# Nanobody substitutions against an actinomycete carrier domain

The target was a carrier domain-containing protein from Actinomycetes, possibly one domain of a longer protein. Its site combined acidic and hydrophobic residues, and the binder was a 126-residue nanobody.

Target sequence: MDRTIHAQVLDIVREALRLDDFDPAWDFFDLGADSLTVVRIVELVRDRCGADVWITDAFDAPDVDAFAELAATRGPAADGNSAPAPVDAP

Starting nanobody: QVQLVESGGGLVQAGGSLRLSCAVSGRTSSTNAVGWFRQAPGKEREFVATIWWRGGFALYADSVKGRFTISRDTAKNMVFLQMNSLKIEDTALYYCAVKLPGSSGYSYEEEGYDYWGQGTQVTVSS

Initially, the nanobody's CDR2 loop (W52, R54, F57) covered target F29, V39, I55, T56 and F59, while W52 and CDR3 (K99, Y106, S107) converged on target D60. Numbering is sequential along each chain, not an antibody scheme, and residues belong to the nanobody unless marked as the target's.

All structures and binding outcomes here were computed rather than measured. Each variant was compared with the parent sequence, meaning the best design up to that point.

## R54H and S107T

With R54H and S107T, the parent sequence was predicted to remain by far the better binder. R54 in CDR2 had rested against target F29, and S107 in CDR3 had hydrogen-bonded to target D60 through both backbone and side chain. The variant could not be placed reliably, leaving unclear whether the shorter histidine or the branched threonine was responsible.

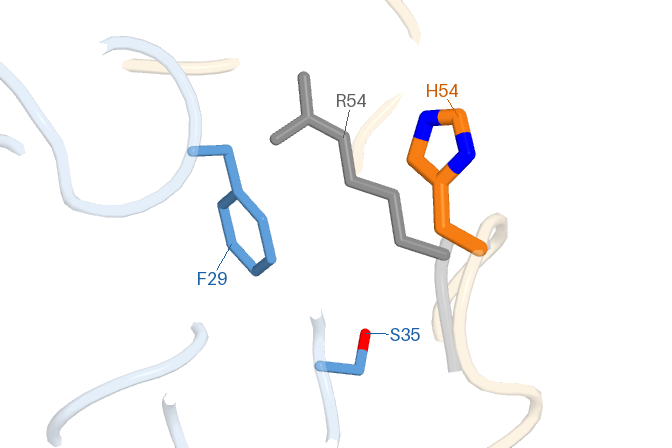
R54H is overlaid on the parent pose, with the old side chain gray, the new one orange, and target F29 and S35 blue. Each close-up shows one of several predicted models, with close polar atoms joined by dashes; the text goes by what most predictions agree on, which may be fewer bonds.

## K99R and P101R

The K99R, P101R variant looked like a far better binder in the prediction and became the parent sequence. In CDR3, K99 had simply leaned on target D60, whereas R99 added a salt bridge and a hydrogen bond to that residue's backbone. P101 had lacked a steady partner, but R101 formed salt bridges with target D27 and D30. Pairing arginines with these carboxylates probably outweighed the loss of Y106 packing against target D57.

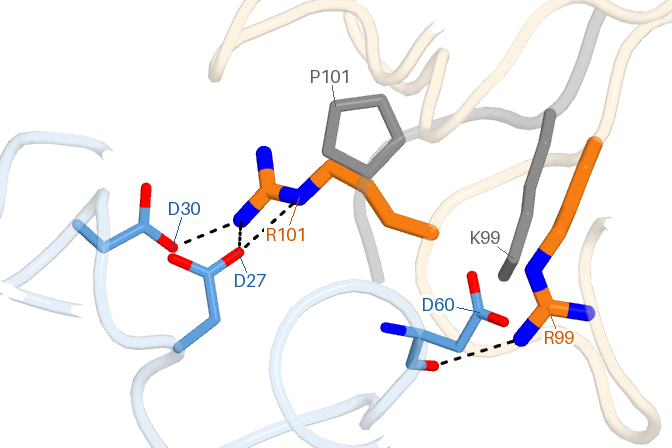
K99R and P101R are shown with target D27, D30 and D60.

## F57R and Y106V

In the presence of F57R and Y106V, predicted binding appeared greatly diminished, and no dependable pose emerged. F57 in CDR2 had covered target S35, V39 and F59, while Y106 in CDR3 had touched target D60 and hydrogen-bonded to target R74. Arginine may have suited the largely nonpolar patch poorly, and valine had no hydroxyl to offer.

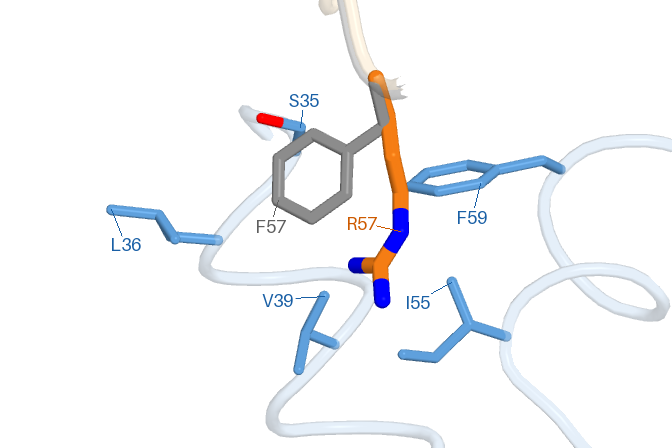
F57R is overlaid on the parent pose beside target S35, V39 and F59.

## S107R and Y108F

After S107R and Y108F in CDR3, the computed affinity was much lower. R107 traded serine's hydrogen bonds to target D60 for a salt bridge and also bonded to target T56. The ring at 108 went from grazing target T56 to grazing target D88. The pose shifted, costing R99 its packing and hydrogen bond with target D60, and R101 its bridge to target D30. The new contacts apparently displaced more valuable ones.

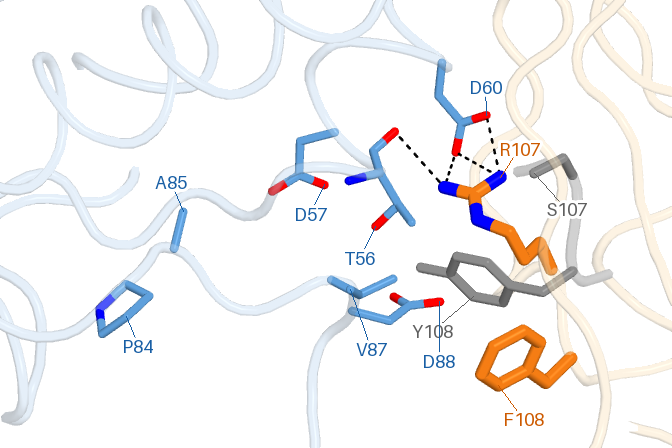
S107R and Y108F are shown with target T56, D60 and D88.

## N32K and S107H

With N32K and S107H, the parent sequence was expected to stay well ahead. N32 in CDR1 had hydrogen-bonded to the backbone of target F59, next to where S107 held target D60. Larger side chains may have disrupted these close polar contacts, although the variant's placement was too uncertain to tell.

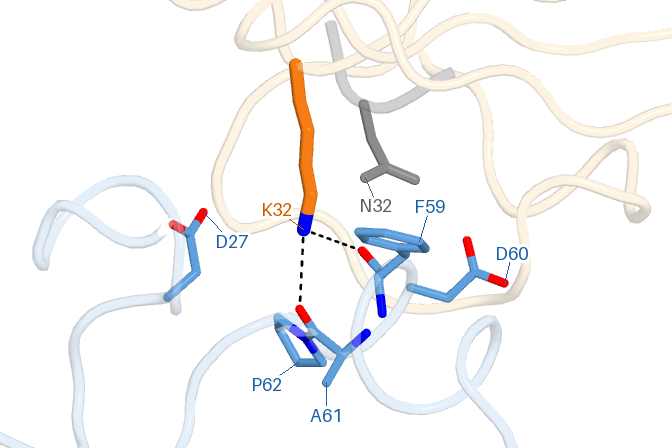
N32K is shown with target D27, F59 and D60.

## R101P and E110A

The R101P, E110A variant looked like a far worse binder when modelled. Restoring proline in CDR3 replaced the salt bridges to target D27 and D30 with packing against target P62, and Y106 lost its contact with target D60. Neither residue at 110 engaged the target steadily, so losing R101 was the likelier cause, though an indirect effect of E110A remained possible.

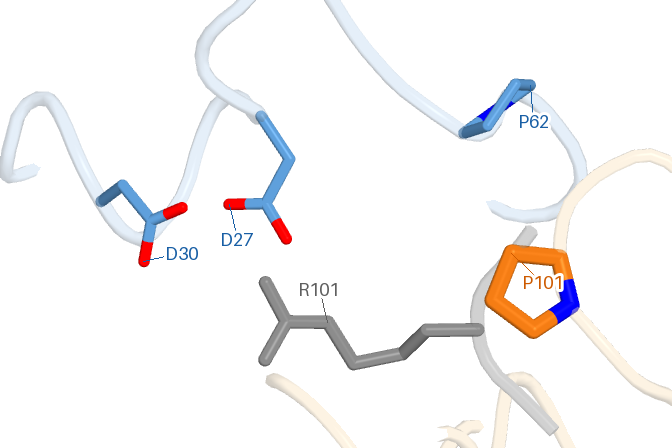
R101P is shown with target D27, D30 and P62.

## G55R and S107Y

In the presence of G55R and S107Y, modelled binding appeared sharply diminished. The backbone of G55 in CDR2 had hydrogen-bonded to target S35, and S107 had bonded to target D60. Both small residues became bulky ones, making crowding plausible, but there was no trustworthy pose to confirm it.

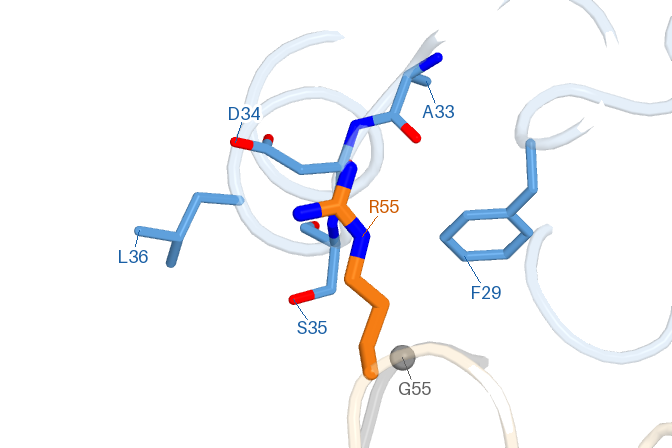
G55R is overlaid on the parent pose beside target F29, D34 and S35.

## R99L and R101Y

After R99L and R101Y, the predicted affinity was far lower and the binding geometry was unresolved. The two CDR3 arginines had formed salt bridges, R99 with target D60 and R101 with target D27 and D30. Neither replacement carried a charge, which probably left this acidic surface poorly complemented.

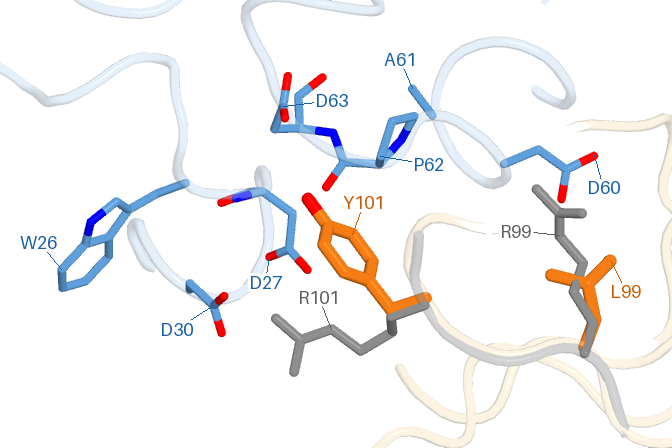
R99L and R101Y are overlaid on the parent pose beside target D27, D30 and D60.

## N32E and R54Y

With N32E and R54Y, the parent sequence was predicted to be much the better binder. In that parent, N32 bonded to the backbone of target F59, and R54 bridged target D27 and D30 while lying against target F29. The variant had no reliable pose. Adding a negative charge and removing a positive one plausibly worked against an acidic site.

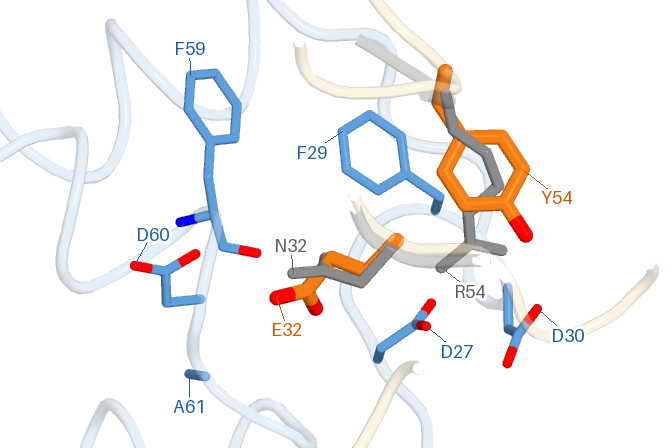
N32E and R54Y are overlaid on the parent pose beside target D27, F29, D30 and F59.

## G55A and F57V

The G55A, F57V variant looked like a better binder in the prediction and became the parent sequence. In CDR2, A55 exchanged glycine's backbone bond to target S35 for packing against target F29 and F59. V57 kept only target F59 of the phenylalanine's partners.

The pose shifted, bringing nanobody L59 onto target V87 and letting R101 pack against target P62 and bond to its backbone. W52 and Y106 stopped packing against target D60, and R101 lost its bridge to target D30. Small nonpolar side chains may have fitted the aromatic patch more snugly, but neither substitution was tested alone.

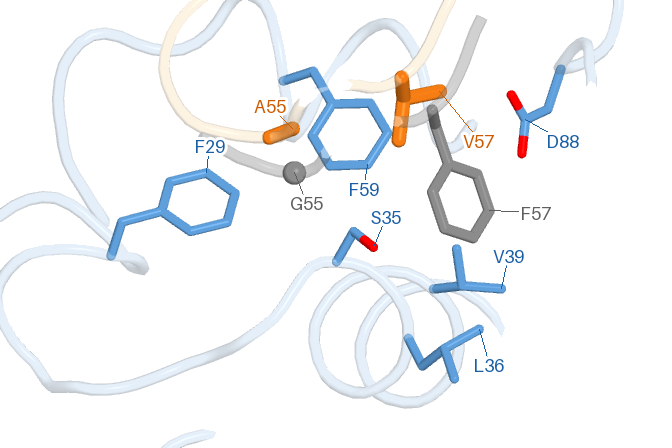
G55A and F57V are shown with target F29, S35, V39 and F59.

## R54K and R101K

In the presence of R54K and R101K, predicted binding appeared essentially unaffected, and the parent sequence was kept. K54 reproduced arginine's contacts with target D27, F29 and D30. K101 still touched target P62, losing the bond to its backbone but forming a salt bridge with target D27, while L59 left target V87. A long, positively charged side chain seemed sufficient at both positions.

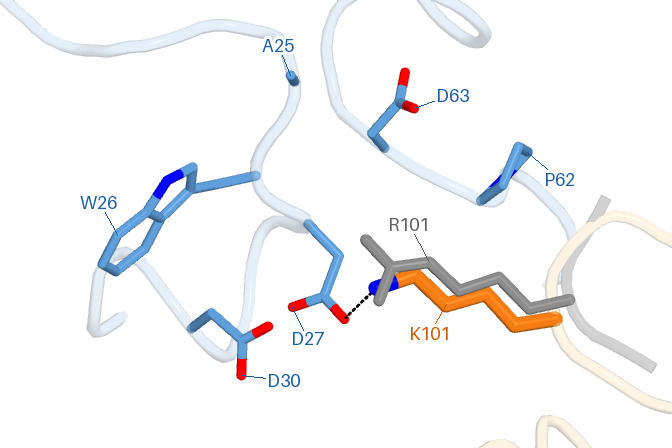
R101K is shown with target D27, D30 and P62.

## A55M and R99N

After A55M and R99N, the expected affinity was much lower, with no convincing placement. Methionine may have been too large for the space A55 occupied against target F29 and F59. Asparagine, short and neutral, could not have reproduced the salt bridge from R99 to target D60.

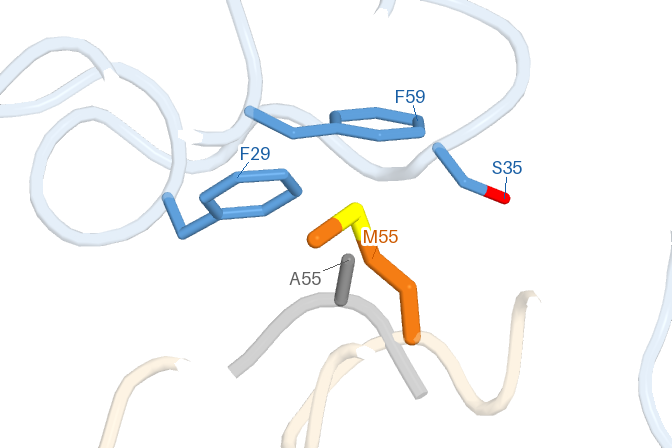
A55M is shown with target F29, S35 and F59.

## R99Y and Y108L

With R99Y and Y108L in CDR3, the parent sequence was computed to remain far superior. R99 had gripped the side chain and backbone of target D60, and Y108 had lain against target A85. Lost charge pairing was a plausible cause, but the variant's pose was uncertain and Y108L may also have contributed.

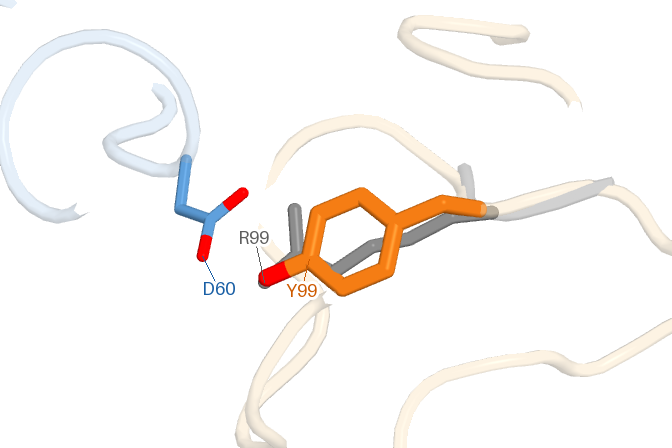
R99Y is overlaid on the parent pose beside target D60.

## N32R and A58W

The N32R, A58W variant looked like a much worse binder in the prediction and found no settled pose. N32 had bonded to the backbone of target F59, while A58 in CDR2 had only brushed target D88. Extra positive charge did not carry this pair, perhaps because one or both larger side chains lacked room.

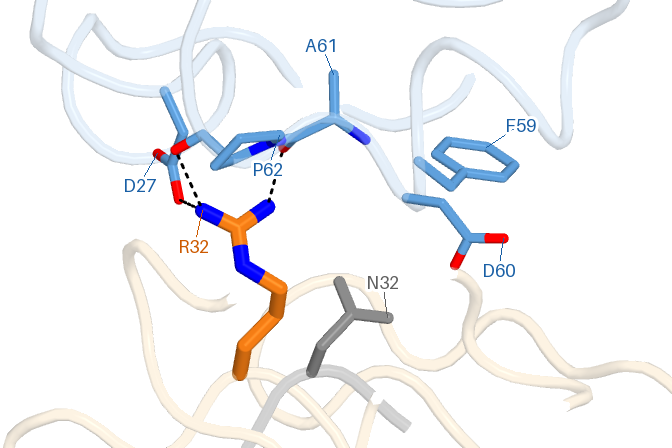
N32R is shown with target D27, F59 and D60.

## R101Y and Y106F

In the presence of R101Y and Y106F, computed binding appeared strongly diminished. Y101 still rested on target P62 but lacked arginine's bond to that backbone and its contact with target D27. F106, without a hydroxyl, lost the hydrogen bond to target R74 and only skimmed the surface. The pose moved and L59 left target V87. Either loss of CDR3 polar contacts could have been responsible.

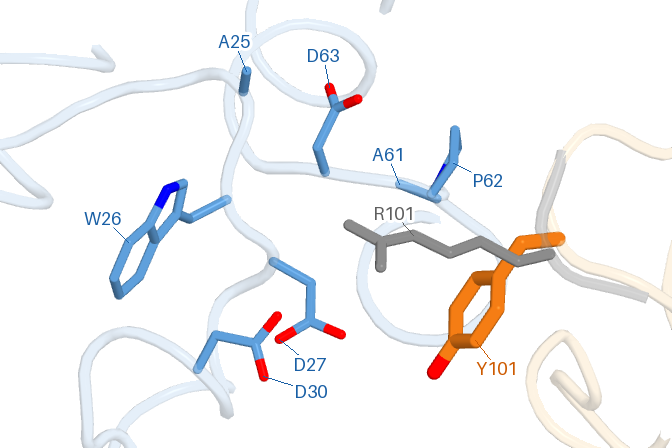
R101Y is shown with target D27, D30 and P62.

## A55L and L59T

After A55L and L59T in CDR2, the predicted affinity was far lower, and the complex could not be modelled reliably. Leucine may have overfilled the space at target F29 and F59, as suspected for methionine. Threonine also offered less nonpolar surface where L59 had met target V87.

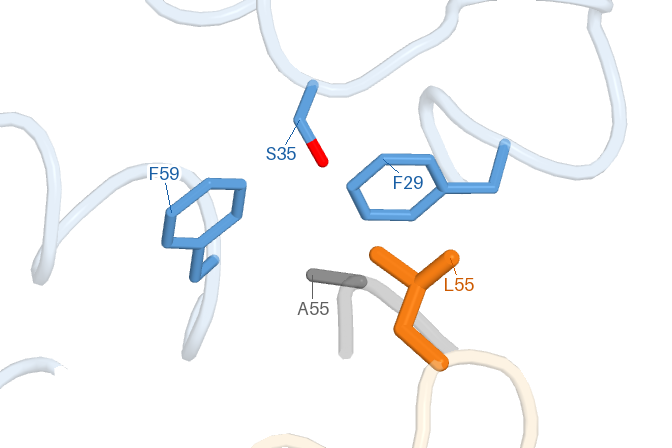
A55L is shown with target F29, S35 and F59.

## The design with G55A, F57V, K99R and P101R

The best design overall carried G55A, F57V, K99R and P101R. It was predicted to bind far better than the starting nanobody, with a confidently modelled interface.

Final nanobody: QVQLVESGGGLVQAGGSLRLSCAVSGRTSSTNAVGWFRQAPGKEREFVATIWWRAGVALYADSVKGRFTISRDTAKNMVFLQMNSLKIEDTALYYCAVRLRGSSGYSYEEEGYDYWGQGTQVTVSS

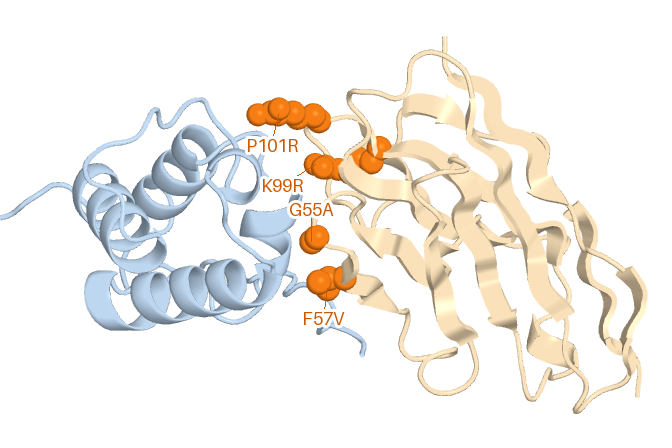
The whole final complex shows the target in pale blue and the nanobody in pale orange, with substituted side chains as orange spheres.

## What the target wanted from a binder

Because substitutions came in pairs, preferences at single positions remained inferences. The predictions favored surrounding target D60 with a salt bridge from R99 and hydrogen bonds from W52 and S107. They also favored arginine or lysine at 54 and 101, near target D27 and D30. Against the aromatic patch of target F29 and F59, they preferred the small nonpolar pair A55 and V57. Hydrogen bonds from N32 to the target F59 backbone and from Y106 to target R74 supported this core, with L59 and Y108 packing against the target's tail.

The predictions disfavored variants with neutral replacements at 54, 99 or 101, bulky residues at 55, anything tested in place of S107, or charge at 32 or 57. Positive charge seemed useful only where it reached a carboxylate without disturbing neighboring contacts.